The target was a dinitrogenase iron-molybdenum cofactor biosynthesis domain-containing protein from Bacillota.

Target sequence: MKIAVASEGEEVSMHFGHCEGFWIFDLENGKIKDSTFLPNPGHRPGFLPEFLKDKGVDCIISGGMGTSAIELFNSYGIDVITGAEGNATEVAEKYINGTLISSNSPCEKHEHHH

Starting binder sequence: MDYFEGFSEEEKAIIVANELILYAESDEIERKLMKAFREKYPDFDSLAKELVARFLRKQGNRLIPMKIWFEAEREAAKFFGVEELLN

Predicted starting complex, target first:
Amino acid sequence: MKIAVASEGEEVSMHFGHCEGFWIFDLENGKIKDSTFLPNPGHRPGFLPEFLKDKGVDCIISGGMGTSAIELFNSYGIDVITGAEGNATEVAEKYINGTLISSNSPCEKHEHHH
Amino acid sequence: MDYFEGFSEEEKAIIVANELILYAESDEIERKLMKAFREKYPDFDSLAKELVARFLRKQGNRLIPMKIWFEAEREAAKFFGVEELLN
């Protein structure tokens, strides 16, 4: 499982498309095994959600995101968490442990896999 | 390098404005952007879809450096009168 956190330095960004990059957390056995900072590589229309899909990201965490982007990420099988703030690693750990307090996605929660 | 070669300033503004919707940090900002774009072009969605498709065919997989992209965003925001939403 891979978690991407939109980041400015070590902190969650409100601007997932304009951030410095993404902290990518690889999970193994319910724990972070690796973390890598993936710089924002540049842009073309529709690029970032496709880029993160191709990296095998399962969840993106950001401070903010609108419905259009959330729907696009969800169409790629990427879950979206918004309203997160603070340290990127800490936010990822809270998400993994089920203790992250954040805004809910406008999408309904699903009881089954996408 | 002119990443928008073959597009008028109006066409460039529409292509870039469509991406501002995607990068909106909230539903409120997204709605404000959509309102402004549709006010200027009632058929904005279909117009942008066609222009983006044409742009992607010309650009292939090439990425625009973020500095140049940010400049294009400011120009598009000016064209549509939405600069305050990009601060």

All structures and binding outcomes here were predicted by computation, and none was measured.

By the model's reckoning, the E19→L/I21→L mutant was a far weaker binder than the parent (the best design so far, initially the starting binder). It could not be placed reliably on the target. In helix 1, binder E19 had hydrogen-bonded to target H43 and the G46 backbone, which leucine's side chain cannot do, while binder I21 only grazed target S68. Lost hydrogen bonding was the likelier cause.

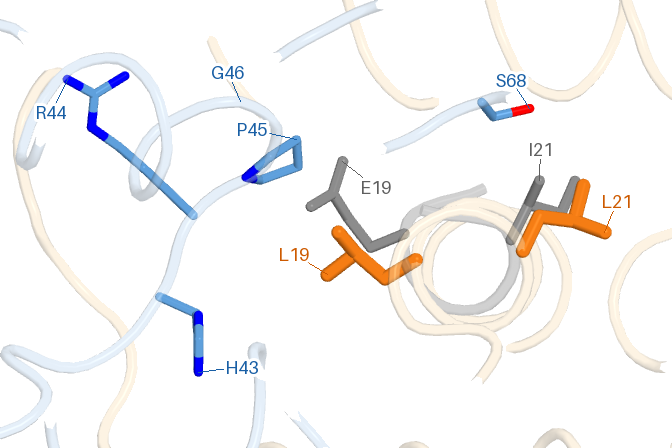
E19→L/I21→L near target H43, P45, G46 and S68, with old side chains gray, new ones orange and target residues blue. The close-ups each come from a single predicted structure, whose polar contacts are dashed; the discussion ignores those that don't recur across predictions.

Predicted binding after E19→K/E25→D was far worse than the parent's, with no dependable bound structure. Lysine reversed the charge beside target H43, and aspartate shortened a loop side chain that had hydrogen-bonded to target H15.

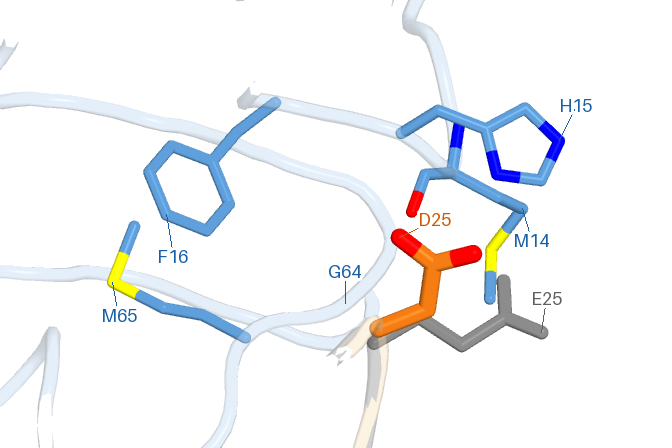
E25→D beside target H15 and M65.

E25→Y/N61→D/E73→R left predicted binding about unchanged, and the parent was kept. Binder Y25 gave up the hydrogen bond to target H15 but lay against M14 and H15, keeping its backbone bond to M65. In helix 4, binder R73 hydrogen-bonded to target H18 as glutamate had, and binder loop position 61 stayed peripheral.

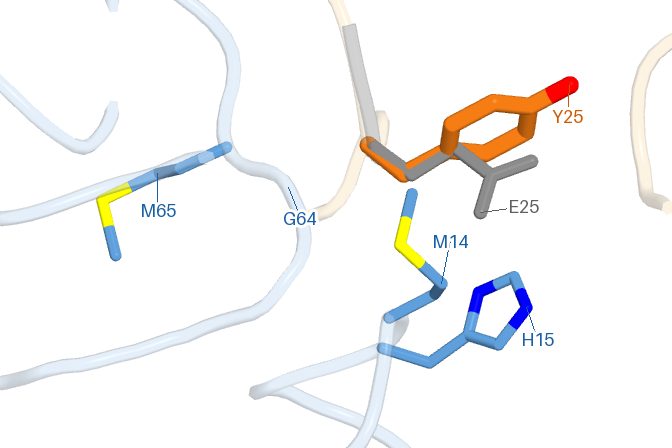
E25→Y beside target M14, H15 and M65.

The model rated E19→R/G60→H/M66→D far below the parent and found no trustworthy placement. Besides reversing the charge at binder position 19, the mutations replaced a flexible loop glycine near target R44 and put a carboxylate where binder M66 had rested on target N40, G42 and H43. Any of these could have been costly.

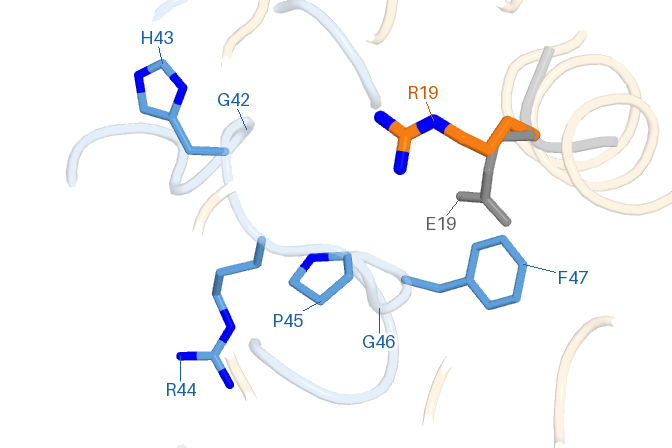
E19→R beside target H43, P45 and G46.

Computed binding after L22→W/M66→S/E73→R was worse than the parent's. In helix 1, binder W22 kept leucine's contacts with target A69 and L72 and added F16, P49 and F73. Binder S66 traded methionine's packing for a hydrogen bond to target H43, and R73 only brushed target H18. Binder E19 lost its hydrogen bonds, suggesting that the bulky ring may have displaced its neighbours.

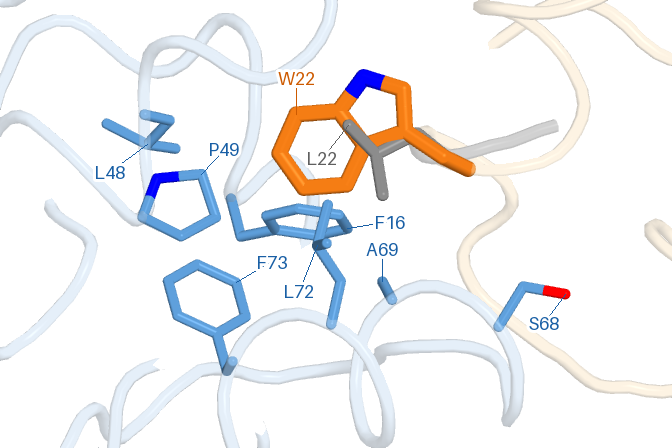
L22→W among target F16, P49, A69, L72 and F73.

Y23→R/F55→K reduced predicted binding. At the end of helix 1, binder R23 still hydrogen-bonded to target H43 and added a bond to the G17 backbone, but lacked tyrosine's contacts with F16 and L48. In helix 3, binder K55 left target P45, which phenylalanine had covered. The new polar bonding apparently did not repay the lost nonpolar contact.

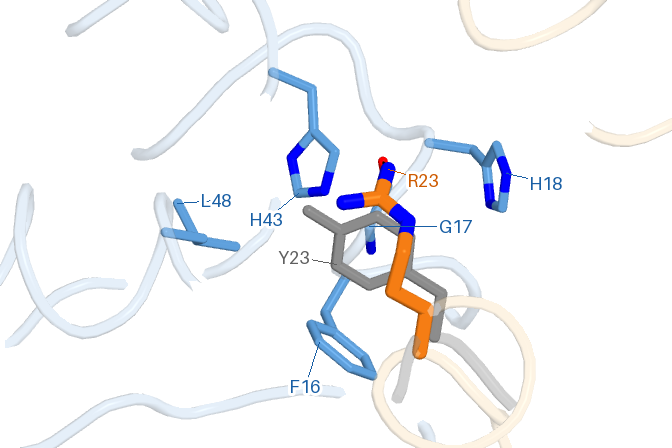
Y23→R among target F16, G17, H43 and L48.

By the model's reckoning, I21→F/A24→L/E73→N was a much weaker binder, with no settled position on the target. Binder loop residue A24 had shared a backbone hydrogen bond with target G66, so leucine may have crowded a close approach. Phenylalanine also added bulk near target S68, and asparagine may have fallen short of H18.

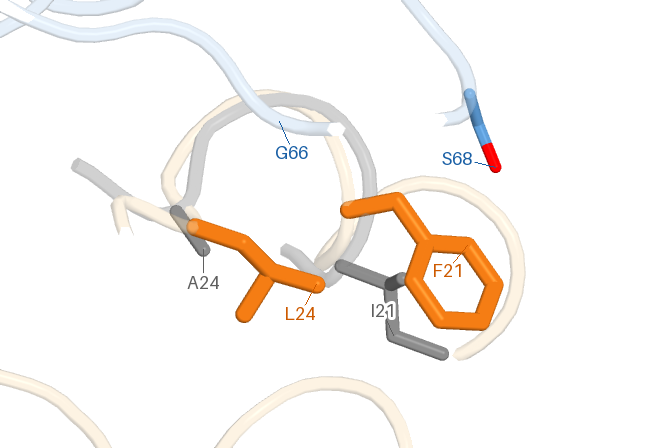
A24→L/I21→F near target G66 and S68.

Modelled binding after S26→D/F79→Y was on par with that of the parent, which was kept. Binder loop position 26 skimmed target M65 and G66 before and after, and position 79 in helix 4 made no lasting contact.

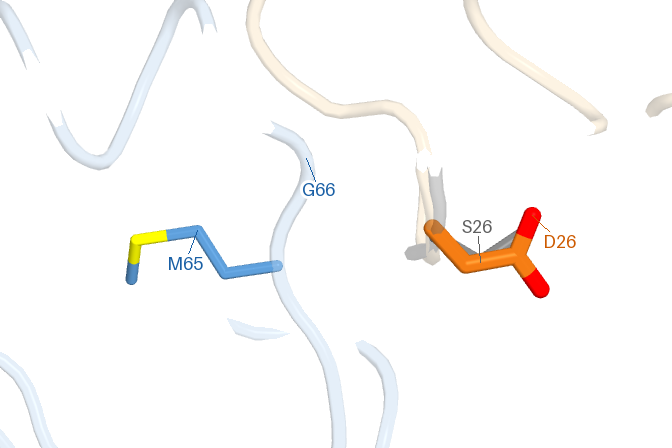
S26→D beside target M65 and G66.

V52→T/L63→I made little difference to predicted binding and was not carried forward. In helix 3, binder T52 met target P45 like the similarly shaped valine. Binder loop residue I63 lost target P41 but still covered G42, H43, R44 and F47, so both conservative swaps preserved most of the fit.

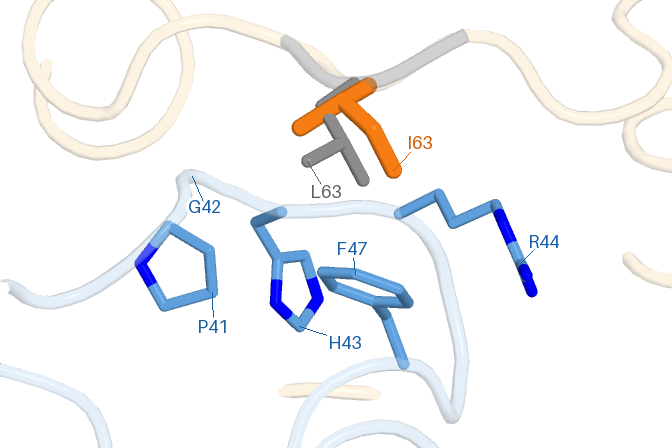
L63→I against target P41, G42, H43, R44 and F47.

The model rated E19→M/L22→M a weaker binder than the parent. Binder M19 still touched target P45 but made no hydrogen bonds to H43 or G46. Binder M22 retained target A69 and L72 and added S68, which pointed to position 19 as the likelier source of the loss.

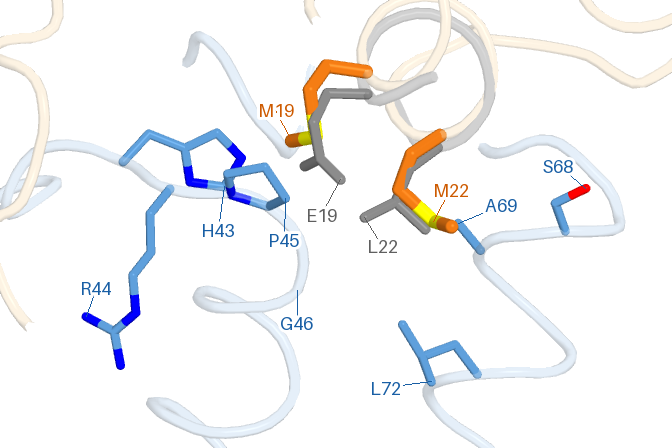
L22→M/E19→M near target H43, P45, G46, A69 and L72.

Predicted binding after L56→I/L63→E/F70→L was worse than the parent's. Binder E63 kept only target G42 and F47, and gained no steady contact with R44 despite the opposite charge. In helix 3, binder I56 hardly reached target P45, where leucine had covered R44 and P45, while L70 in helix 4 still met target H18. Thinner nonpolar cover of this target loop probably explained the drop.

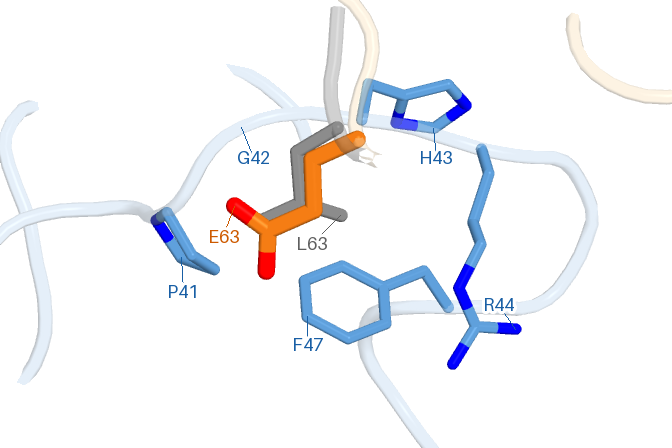
L63→E near target G42, R44 and F47.

E19→R/E30→K/M66→L sharply reduced predicted binding and left the binder's placement uncertain. In helix 2, binder E30 had hydrogen-bonded to the backbone of target T67 and S68 and to the S68 side chain. These residues begin a helix, where free backbone NH groups suit a carboxylate far better than lysine. The loss of binder E19 and the swap beside target G42 and H43 could also have contributed.

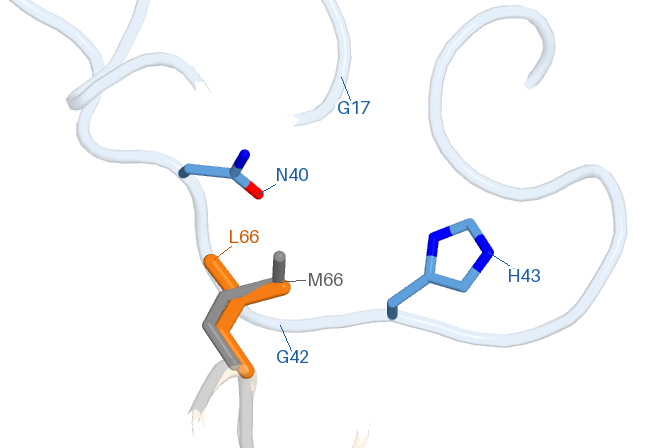
M66→L near target N40, G42 and H43, with the mutant laid onto the parent's pose.

By the model's reckoning, L22→E/L56→F was a far weaker binder, and no reliable complex emerged. Binder L22 had sat against target A69 and L72, an unpromising spot for a charge. Phenylalanine at binder position 56 may also have been too large beside target R44 and P45.

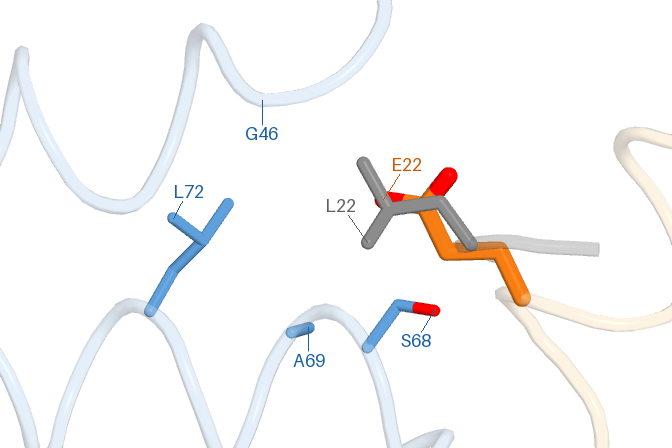
L22→E near target S68, A69 and L72.

Computed binding after Y23→D/E25→S/N61→D was level with that of the parent, which stayed in place. Binder D23 gave up target H43 and L48 but hydrogen-bonded to the backbone of F16, G17 and H18 and to the H18 side chain, plausibly compensating for the lost ring. Binder S25 kept only the backbone bond to target M65, and D61 remained marginal.

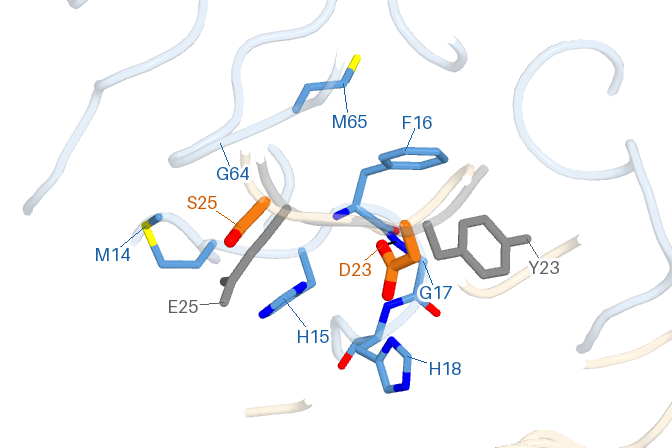
Y23→D/E25→S beside target H15, F16, G17, H18 and M65.

E25→S/M66→P improved predicted binding, and this mutant became the parent. Binder S25 dropped target H15 but held the backbone bond to M65, while P66 met target N40, G42 and H43 as methionine had. Binder L22 traded target L72 for P49, F70 gained H43, and E19 lost its H43 hydrogen bond. These contacts did not clearly explain the gain. Proline may have stiffened the start of helix 4, but neither mutation was tested alone.

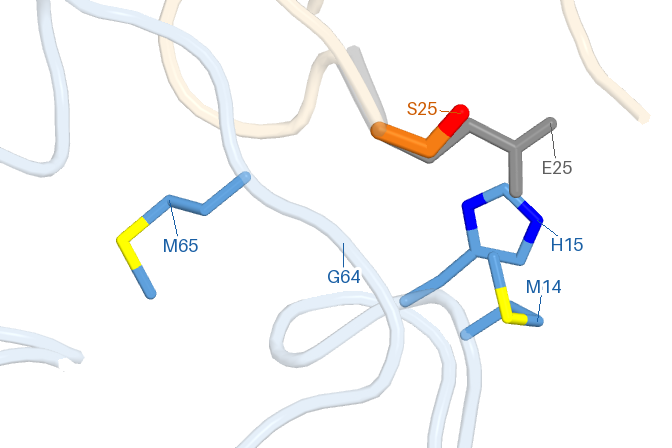
E25→S beside target H15 and M65.

The model rated E39→K/K78→A as good a binder as the parent, which was retained. These binder positions, in helices 2 and 4, had no sustained target contact before or after, which probably explained why their charge mattered little.

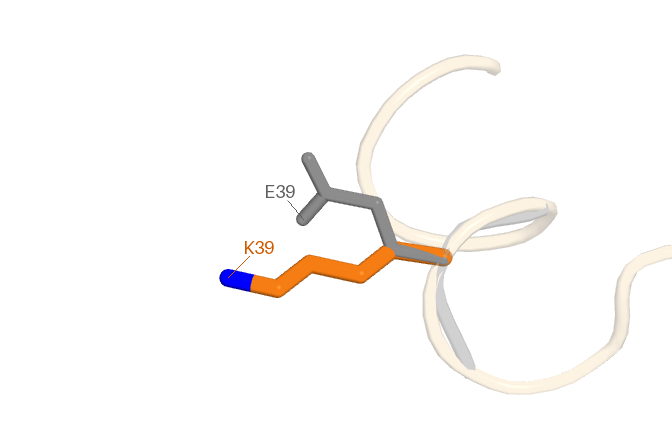
E39→K, with no target residue close enough to be drawn.

Predicted binding after S26→M/W69→T was far worse than the parent's, with no credible bound arrangement. In helix 4, binder W69 had leaned on target H43, and threonine removed most of that surface, perhaps loosening the binder's own core too. Methionine also added bulk near target M65 and G66.

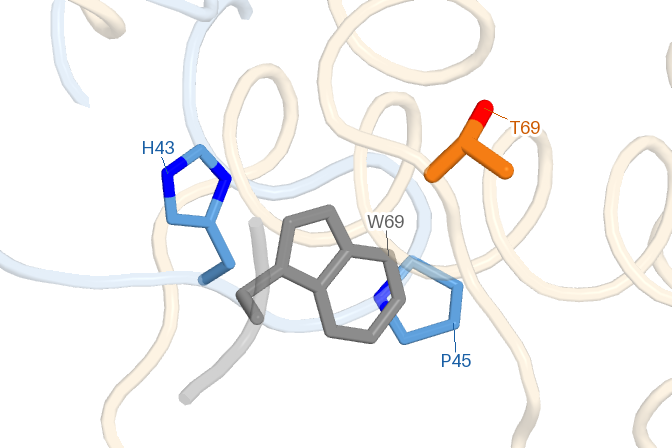
W69→T near target H43 and P45, with the mutant laid onto the parent's pose.

L20→M/Q59→M/N61→E greatly improved predicted binding, and this mutant became the parent. Neither methionine, in binder helices 1 and 3, made steady target contact, and E61 kept the backbone hydrogen bond that N61 made to target R44 in the parent. Binder R62 gained a backbone bond to R44, and L22 regained target L72. Better internal packing or attraction between E61 and R44 may have helped, but the contacts did not account for so large a gain.

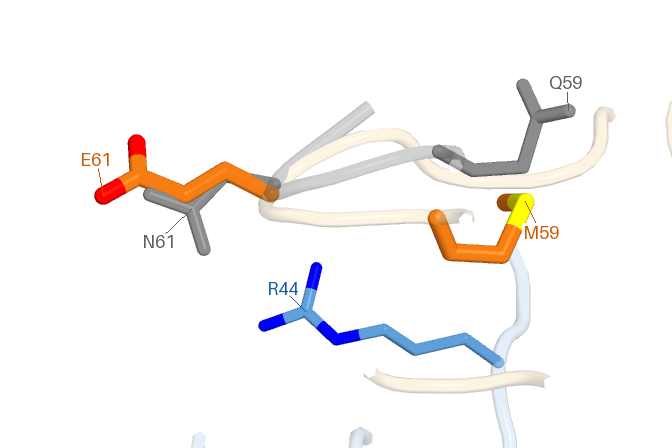
N61→E/Q59→M near target R44.

By the model's reckoning, E30→V/L63→F/F70→L was a far weaker binder and could not be positioned with confidence. Valine could not replace binder E30's hydrogen bonds to target T67 and S68. Phenylalanine may have overfilled binder L63's site along target P41, G42, R44 and F47, and leucine removed the ring that met H18 and H43.

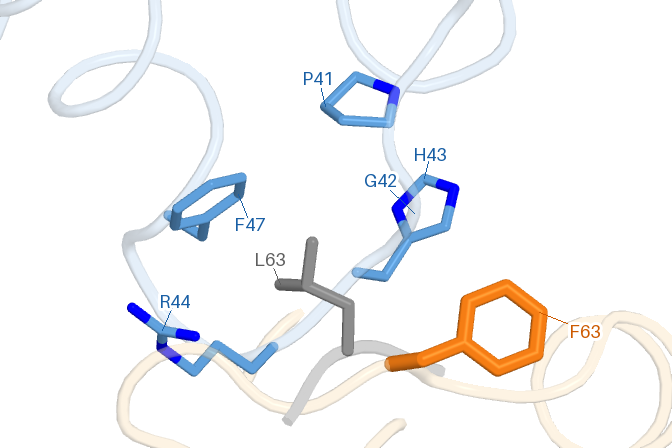
L63→F near target P41, G42, R44 and F47, with the mutant laid onto the parent's pose.

The best design carried L20→M/E25→S/Q59→M/N61→E/M66→P. It was predicted to bind far better than the starting binder, through a confidently modelled interface.

Final binder sequence: MDYFEGFSEEEKAIIVANEMILYASSDEIERKLMKAFREKYPDFDSLAKELVARFLRKMGERLIPPKIWFEAEREAAKFFGVEELLN

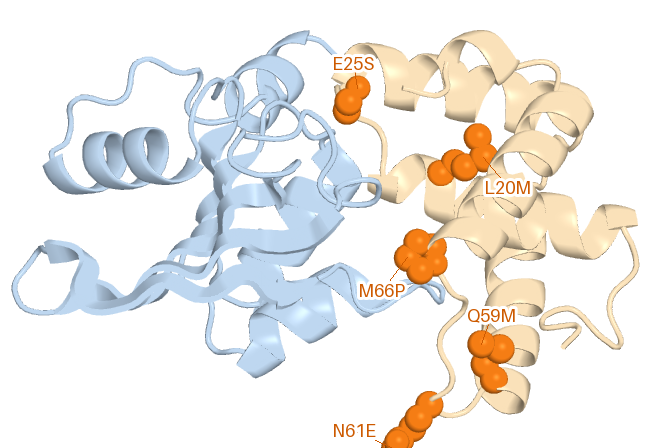
The final complex, with the target pale blue, the binder pale orange and side chains that differ from the start as orange spheres.

The predictions favored binder glutamates at 19, beside target P45 and G46, and at 30, which joined D27 at the start of the target's T67 helix. Every mutant replacing either glutamate fared worse, though always with other mutations present. They also favored nonpolar cover of target residues 41 to 47, from binder F55, L56, leucine or isoleucine at 63, P66 and W69, and a leucine-sized residue at 22 against target A69 and L72.

Binder position 23 suited tyrosine, or aspartate bonding to the target's 16 to 18 loop, while F70 and a long polar side chain at 73 met target H18. Backbone hydrogen bonds tied binder 24 and 25 to target G66 and M65, and binder 61, 62 and 64 to R44 and H43. Position 25 accepted varied side chains, and the best-scoring combination paired serine there with M20, M59, E61 and P66. The changes to avoid, as far as combined mutations could show, were positive or nonpolar residues at 19 and 30, charge at 22, 55 or 63, extra bulk at 22, 24, 56 or 63, and a small residue at 69.